The target is a bacterial secreted protein, or possibly one domain of it: MKRLILAALLFFPLASNATTFNCKAIQEGQIDSGSQKSSVETRLDVMDKSMKVSMGGKTWRLGFIGEKSIAKMYATPDGGIAVTYIDNGSDPVFVMRPTNNDGQSALYTLSLCSEI

The starting binder is a nanobody, numbered here sequentially along its chain: EVQLVESGGGLVQPGGSLRLSCTASGMTGYIILMGWYRQAPGNQRELAATIVLRVLEAYADSVKGRFTISRDKNTVYLQMNSLKPEDTAVYYCHLLALGGSGFYQEYWGQGTQVTVSS

Predicted complex (target, then binder):
């Protein structure tokens, strides 16, 4: 009698516990130019082992690479983007460093996050 | 090369206070957090306190209300009040940074001894 294999395959929905945030992303250093604060709406789907980030029409898929204290680290394998998720138990903050098409990187602080 | 220089350790009586400091030199990345881990004889190294993004503080339960962490630029401070014999340990400065290519960089100080004894 053959009967055990099918149940094990259906038992592992690996990405079922996503938490989605909408945040305002502000580029580090832009305030020093005397310009008003400008923000970009950024969406983050946070999972235990991965994260999806959408900003400015771009989407990245990051893997979890570790944590230190309240800081959870996510990156692509090639280092094209890293996101640090700071889970302080109330108002999450993220630090995001994507690399643009010219190979330059910009640092964003993501705050004013609402869970959706 | 990044170096963490610690100071402020020493011998103190129970109920006393100490202030540790640690300065990071040679930093080229964005500092995510700085903090202090401690290791008592025969124990594993454990978090004592960390400050994230200059403002978000996290403490071990055993030090809450007695220790205060703060940061000014590349220097982190640990104010340790109401010290107890169980606070006796080597205290290590810890720094996590994010580099320009999205790689994380982790640094440790050499440690400073704190001894709380009559």
């Amino acid at each position: 009698m053959k009967r055990l294999i099918l149940a094990a395959l259906l038992f592992f929905p690996l990405a079922s516990n996503a938490t989605t945030f909408n945040c305002k992303a502000i580029q580090e250093g832009q305030i020093d130019s005397g310009s008003q604060k400008s923000s970009v709406e950024t969406r983050l789907d946070v999972m235990d082992k991965s994260m999806k980030v959408s900003m400015g029409g771009k989407t990245w898929r990051l893997g979890f690479i570790g944590e230190k204290s309240i800081a959870k680290m996510y990156a692509t394998p090639d280092g094209g983007i890293a996101v640090t998720y700071i889970d302080n138990g109330s108002d999450p903050v993220f630090v995001m460093r994507p690399t643009n098409n010219d190979g330059q990187s910009a640092l964003y602080t993501l705050s004013l996050c609402s869970e959706i | 090369e990044v170096q963490l220089v610690e100071s402020g350790g020493g011998l103190v009586q129970p109920g006393g206070s100490l202030r540790l400091s640690c300065t990071a030199s040679g930093m080229t990345g964005y500092i995510i957090l700085m903090g202090w881990y401690r290791q008592a004889p025969g124990n594993q190294r454990e978090l004592a306190a960390t400050i994230v993004l200059r403002v978000l503080e996290a403490y071990a339960d055993s030090v809450k209300g007695r220790f205060t962490i703060s940061r000014d630029k590349n220097t982190v401070y640990l104010q340790m009040n109401s010290l107890k014999p169980e606070d006796t340990a080597v205290y290590y400065c810890h720094l996590l940074a994010l580099g320009g290519s999205g790689f994380y960089q982790e640094y440790w100080g050499q440690g400073t001894q704190v001894t709380v004894s009559s």

Its CDR3 loop lies across the target's strands. Binder Tyr104 rests against target Ile65, Met73 and Ala82 and hydrogen-bonds to Thr84 and the Val83 backbone. The backbones of binder Gly99 and Gly100 bond to target Arg97 and Ser105, respectively, and binder Glu106 forms a salt bridge with target Lys68. CDR1 and CDR2 cover a hydrophobic patch that includes target Ile70, Ile86, Val95 and Leu107.

All structures and effects here come from computation, not experiment. Each mutant carries edits to the best binder so far, called the reference, and is compared with it.

Problem: Do tyrosine 30 to serine, glycine 99 to isoleucine and glycine 100 to serine affect binding?

Solution: They seem to: predicted binding weakens. In the reference, Tyr30 of CDR1 covers target Val95 and Leu107, and both glycines make backbone hydrogen bonds. The mutant cannot be placed reliably, so lost hydrophobic cover and a less flexible CDR3 are only possible causes.

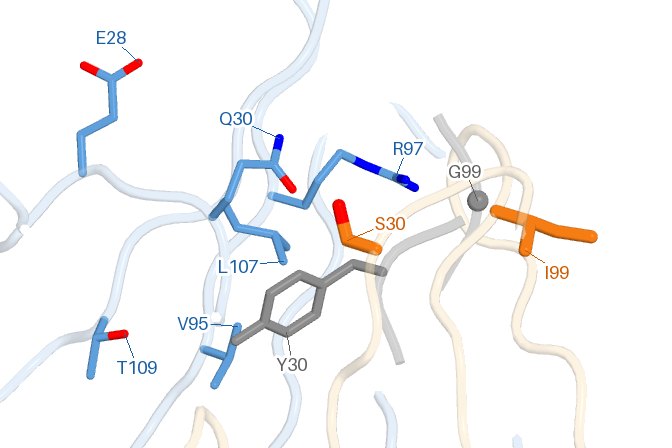
Tyrosine 30 to serine and glycine 99 to isoleucine, old side chains gray and new orange, with target Val95, Arg97 and Leu107 in blue. In every panel, a dashed line is a polar contact in that particular model; the discussion ignores those that don't recur across predictions.

Problem: What do leucine 56 to tyrosine and leucine 96 to isoleucine do to affinity?

Solution: They lower predicted affinity sharply. Binder Leu56 in CDR2 grazes target Ile70, Ile86 and Asn88, while Leu96 in CDR3 lies against target Lys68 and Met73. A bulky ring or an earlier branch point may fit poorly, but the mutant's position is too uncertain to tell.

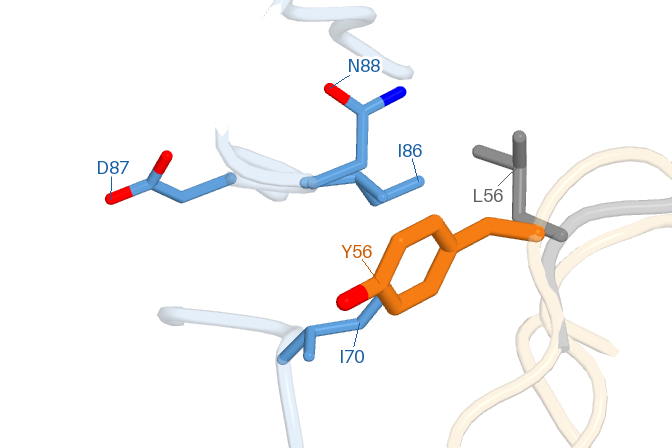
Leucine 56 to tyrosine, overlaid on the reference pose, near target Ile70, Ile86 and Asn88.

Problem: Should we worry that tyrosine 30 to alanine, valine 52 to tyrosine and leucine 96 to phenylalanine might wreck binding?

Solution: Yes, binding is predicted to worsen greatly, and no dependable pose emerges. Alanine removes the ring that covers target Val95 and Leu107. The new rings may be too large for the places where binder Val52 meets target Ile70 and Ile86, and binder Leu96 meets target Lys68.

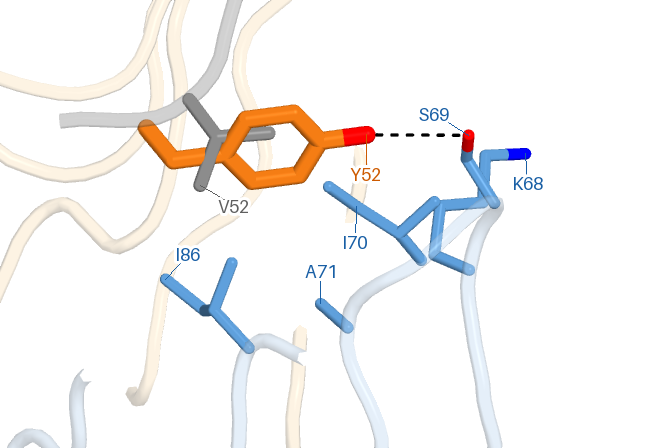
Valine 52 to tyrosine beside target Ile70 and Ile86.

Problem: Do isoleucine 32 to alanine, glycine 99 to proline and tyrosine 104 to threonine impair binding?

Solution: Yes, predicted binding is severely impaired. The new contacts are uncertain, but each edit removes something. Alanine offers less than isoleucine to target Thr84 and Val95, proline constrains a backbone that bonds to target Arg97, and threonine cannot match the tyrosine ring's reach.

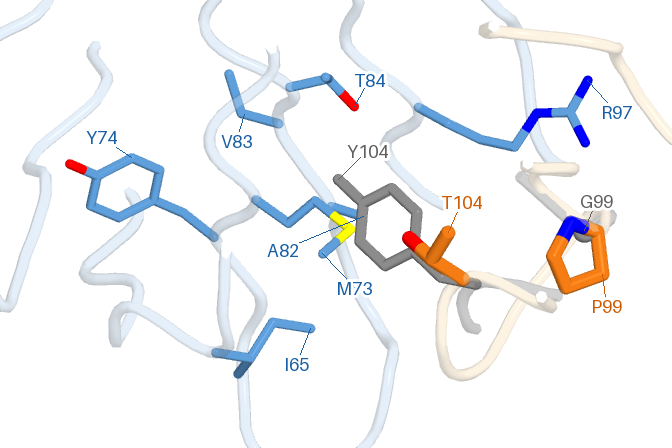
Tyrosine 104 to threonine and glycine 99 to proline, overlaid on the reference pose, near target Met73, Thr84 and Arg97.

Problem: Is binding affected by leucine 53 to phenylalanine, leucine 96 to glutamine and tyrosine 104 to leucine?

Solution: It seems so: modelled binding weakens greatly, with no trustworthy placement. Binder Leu104 cannot make the tyrosine's side-chain hydrogen bonds, and Gln96 brings a polar group to a spot beside target Met73. Binder Phe53 may also crowd target Ile86 and Val95.

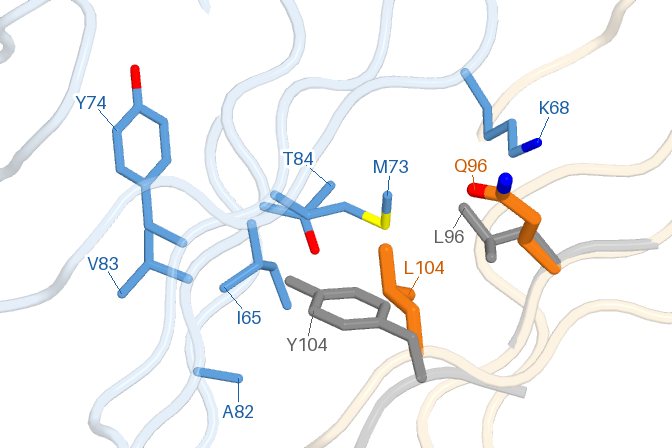
Tyrosine 104 to leucine and leucine 96 to glutamine, overlaid on the reference pose, near target Lys68, Met73 and Thr84.

Problem: What happens to affinity with arginine 54 to leucine, glycine 102 to alanine and tyrosine 104 to tryptophan?

Solution: Predicted affinity rises, and this mutant becomes the reference. Binder Trp104 spreads over target Met73, Tyr74, Ala75 and Ala82 while keeping a hydrogen bond to Thr84. A broader ring that still donates a hydrogen bond plausibly suits these strands. Binder Ala102 only brushes target Arg97, and position 54 has no lasting contact before or after, but the three contributions cannot be separated.

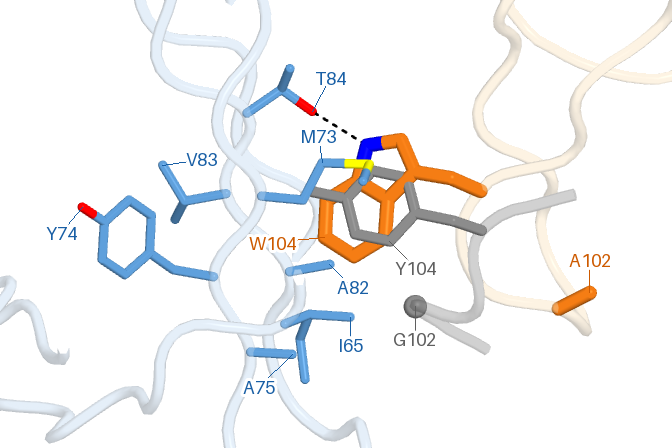
Tyrosine 104 to tryptophan and glycine 102 to alanine, with target Met73, Tyr74, Ala75 and Thr84.

Problem: Is there reason to fear for binding with leucine 56 to aspartate and glycine 99 to glutamine?

Solution: Yes, binding is predicted to become far worse. Binder Leu56 now leans on target Asn88, and aspartate might be repelled by nearby target Asp91. Glutamine could disturb the backbone bond to target Arg97. Without a reliable pose, both ideas remain tentative.

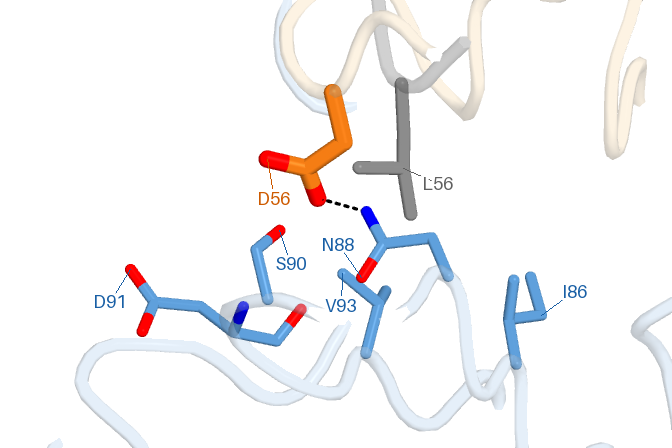
Leucine 56 to aspartate near target Asn88, Asp91 and Val93.

Problem: Do threonine 50 to valine and phenylalanine 103 to tryptophan impair binding?

Solution: No, they improve predicted binding, and both enter the reference. In CDR2, valine keeps threonine's contact with target Ile70 but replaces a hydroxyl with a methyl, perhaps a better match for that hydrophobic neighbor. Neither ring at binder position 103 steadily engages the target, so the contacts leave the gain largely unexplained.

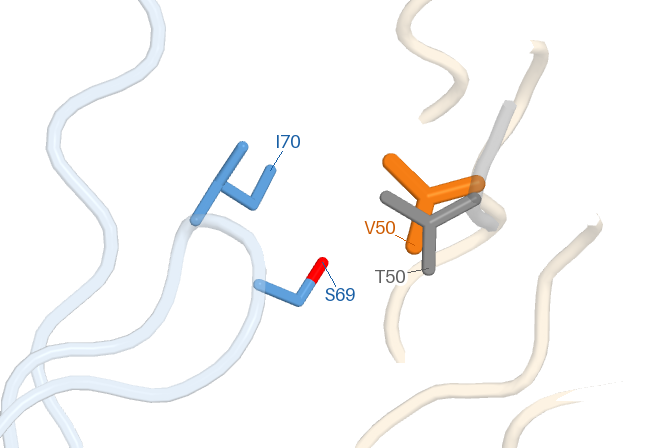
Threonine 50 to valine beside target Ser69 and Ile70.

Problem: Do valine 52 to isoleucine, glycine 100 to proline and serine 101 to glycine change binding?

Solution: They seem to: computed binding weakens. The binder's Gly100 backbone now bonds to target Arg97, and proline, which is rigid and lacks an amide hydrogen, loses that bond. Binder Ile52 keeps target Ile86 but gives up Ile70, while binder position 101 skims target Arg97 either way.

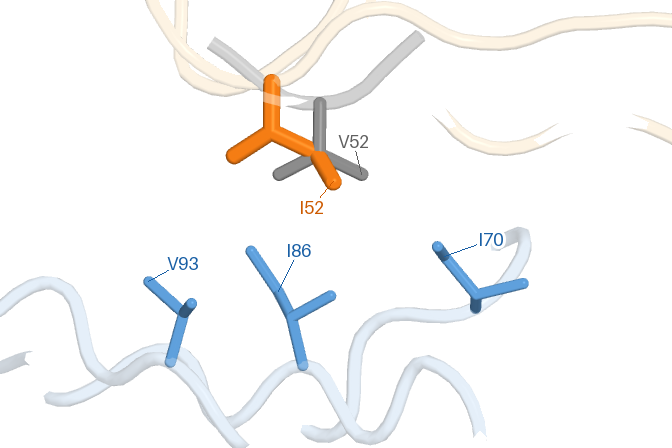
Valine 52 to isoleucine among target Ile70, Ile86 and Val93.

Problem: What do isoleucine 32 to leucine, alanine 58 to valine and serine 101 to glycine do to affinity?

Solution: They lower predicted affinity greatly. Binder Leu32 still meets target Thr84 and Val95, and Val58 settles against target Ile70 and Asn88, but Gly101 leaves target Arg97. The binder shifts, and its Leu33, Val50 and Leu96 lose target Ser69, Ile70 and Met73, respectively. Those losses may outweigh the local gain.

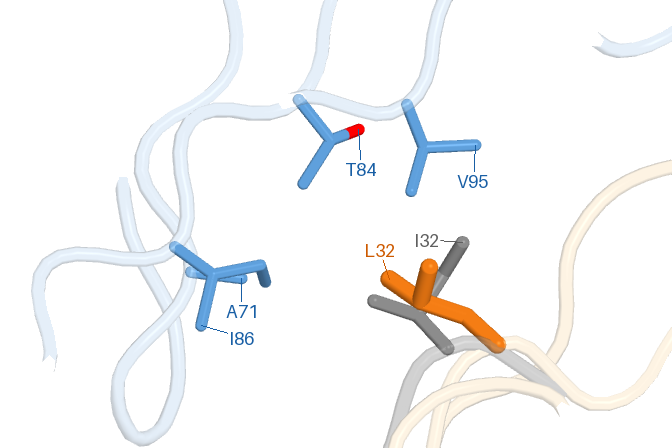
Isoleucine 32 to leucine near target Thr84, Ile86 and Val95.

Problem: Should we be concerned about valine 50 to threonine, serine 101 to glycine and tryptophan 104 to phenylalanine?

Solution: Yes, binding is expected to worsen sharply. Binder Phe104 cannot hydrogen-bond to target Thr84. It keeps target Met73 but trades Ile65, Tyr74, Ala75, Ala82 and Val83 for Lys68 and Ala71. This suggests that a ring alone is insufficient, although the other edits also loosen contact with target Ile70 and Arg97.

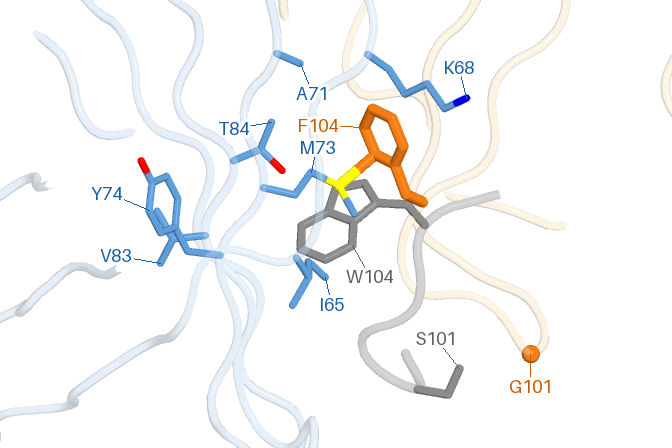
Tryptophan 104 to phenylalanine and serine 101 to glycine, with target Lys68, Met73 and Thr84.

Problem: Do valine 50 to threonine, valine 52 to isoleucine and serine 101 to arginine impair binding?

Solution: No, predicted binding is about the same, and the reference stays. In a shifted pose, binder Thr50 eases off target Ile70, Ile52 exchanges that residue for target Val93, and Arg101 only grazes target Gly79 and Arg97. Gains and losses may roughly cancel.

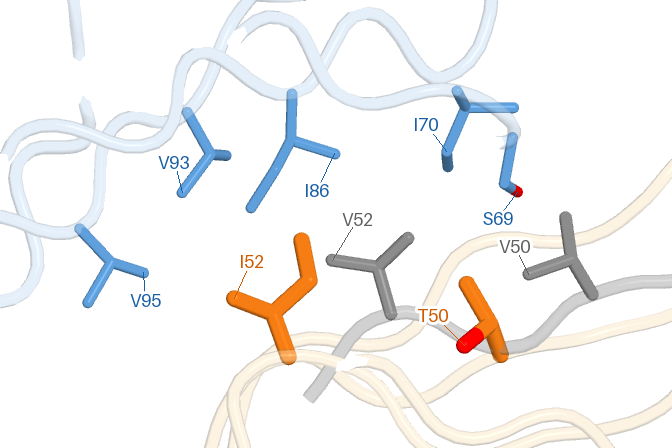
Valine 52 to isoleucine and valine 50 to threonine near target Ile70, Ile86 and Val93.

Problem: Does binding respond to methionine 34 to phenylalanine, leucine 56 to lysine and glycine 100 to proline?

Solution: It seems to: modelled binding weakens. Binder Lys56 gains a salt bridge to target Asp91 but surrenders leucine's contacts with target Asn88 and Val93. Proline again loses the bond to target Arg97, and the pose moves. Binder position 34 stays off the interface. The new charge pair apparently does not cover these costs.

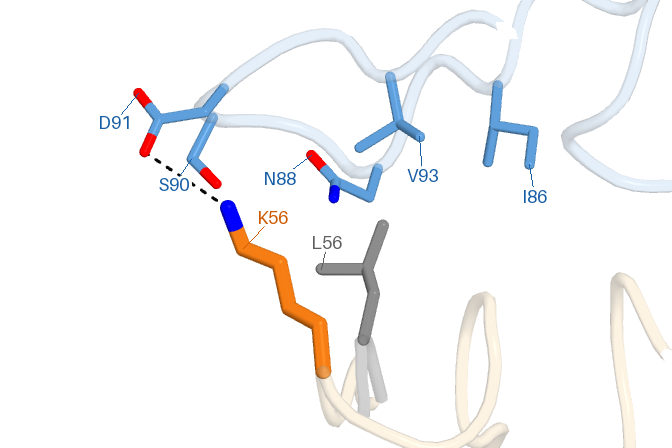
Leucine 56 to lysine beside target Asn88, Asp91 and Val93.

Problem: How does affinity fare with isoleucine 32 to leucine, valine 50 to threonine and leucine 56 to lysine?

Solution: Predicted affinity falls steeply. Binder Lys56 pairs with target Asp91 and Leu32 adds target Ile86, but Thr50 hardly reaches target Ile70. Elsewhere, binder Leu53 loses target Val95 and Trp104 loses target Ala75. A poorer hydrophobic fit may contribute, though the contacts do not fully explain so large a drop.

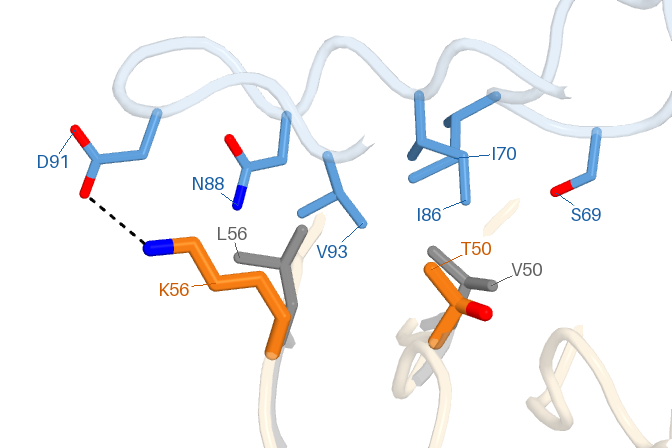
Leucine 56 to lysine and valine 50 to threonine, with target Ile70, Asp91 and Val93.

Problem: Should we worry that leucine 33 to isoleucine, leucine 53 to valine and alanine 102 to glycine might spoil binding?

Solution: No, they are predicted to enhance it, and all three join the reference. The restored binder Gly102 trades alanine's contact with target Gly79 for a backbone bond to target Arg97, perhaps through added flexibility. Binder Val53 keeps target Val95, and Ile33 sits lightly by the target's Ser69 loop. Binder Tyr30 and Tyr37 gain hydrogen bonds to target Ser105 and Ser69, respectively, so the benefit may reflect a wider adjustment.

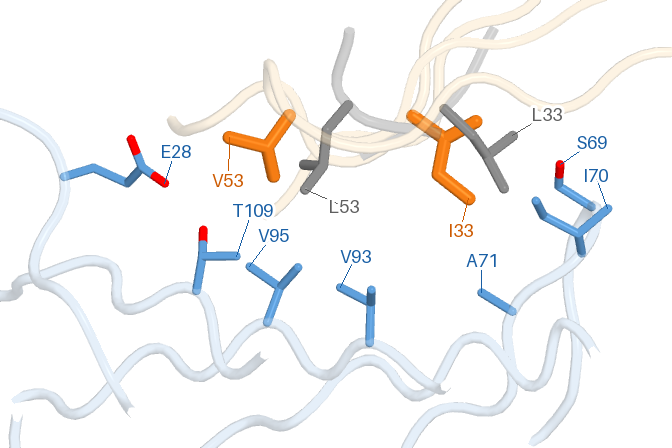
Leucine 53 to valine and leucine 33 to isoleucine near target Ser69, Ile70 and Val95.

Problem: Do tyrosine 30 to phenylalanine, leucine 56 to lysine and glycine 100 to proline impair binding?

Solution: Yes, predicted binding is impaired. Lacking a hydroxyl, binder Phe30 loses the hydrogen bonds to target Ser105, while Pro100 loses those to target Arg97 and Thr99. Binder Lys56 bonds to the target's Asp91 backbone but leaves target Ile86. The lost bonds may matter more than the new one.

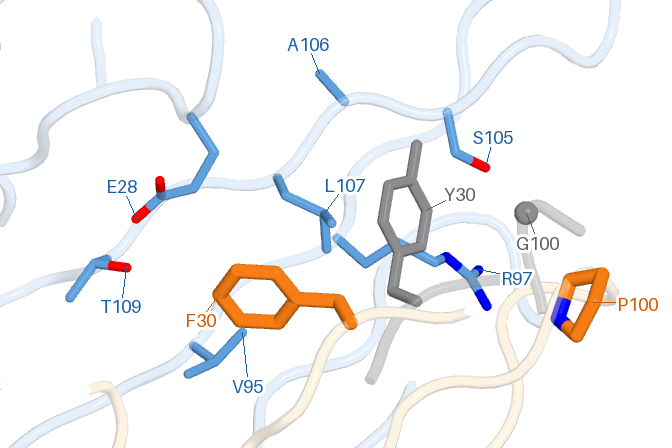
Tyrosine 30 to phenylalanine and glycine 100 to proline, with target Arg97, Ser105 and Leu107.

The best design is predicted to bind far better than the start. It carries leucine 33 to isoleucine, threonine 50 to valine, leucine 53 to valine, arginine 54 to leucine, phenylalanine 103 to tryptophan and tyrosine 104 to tryptophan.

Its sequence is: EVQLVESGGGLVQPGGSLRLSCTASGMTGYIIIMGWYRQAPGNQRELAAVIVVLVLEAYADSVKGRFTISRDKNTVYLQMNSLKPEDTAVYYCHLLALGGSGWWQEYWGQGTQVTVSS

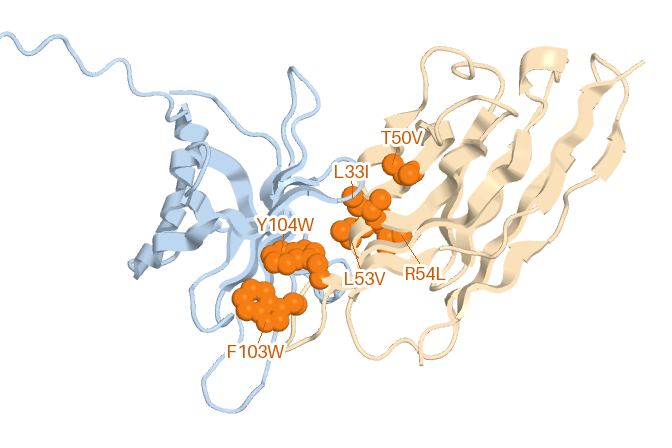
The final complex, with the target pale blue, the binder pale orange and side chains that differ from the start as orange spheres.

Against this target, the predictions favor a large, hydrogen-bonding aromatic at binder position 104, covering the strands around target Met73 and Ala82 and reaching Thr84. Beside it, binder Trp103 ends up against target Ile65, Ala75 and Gly79. They also favor glycines at binder positions 99, 100 and 102, whose backbones engage target Arg97.

Aliphatic side chains at binder positions 32, 52, 53 and 56 suit the patch formed by target Thr84, Ile86, Val93 and Val95. Polar links complete the modelled interface: binder Tyr30 to target Ser105, framework Tyr37 to target Ser69, and binder Glu106 to target Lys68, which binder Leu96 also touches.

The predictions disfavor proline in the binder's glycine-rich stretch, smaller side chains at 104, charge at 56, and replacing Tyr30, Ile32 or Leu96. Because every mutant combines edits, each of these preferences is an inference from shared outcomes.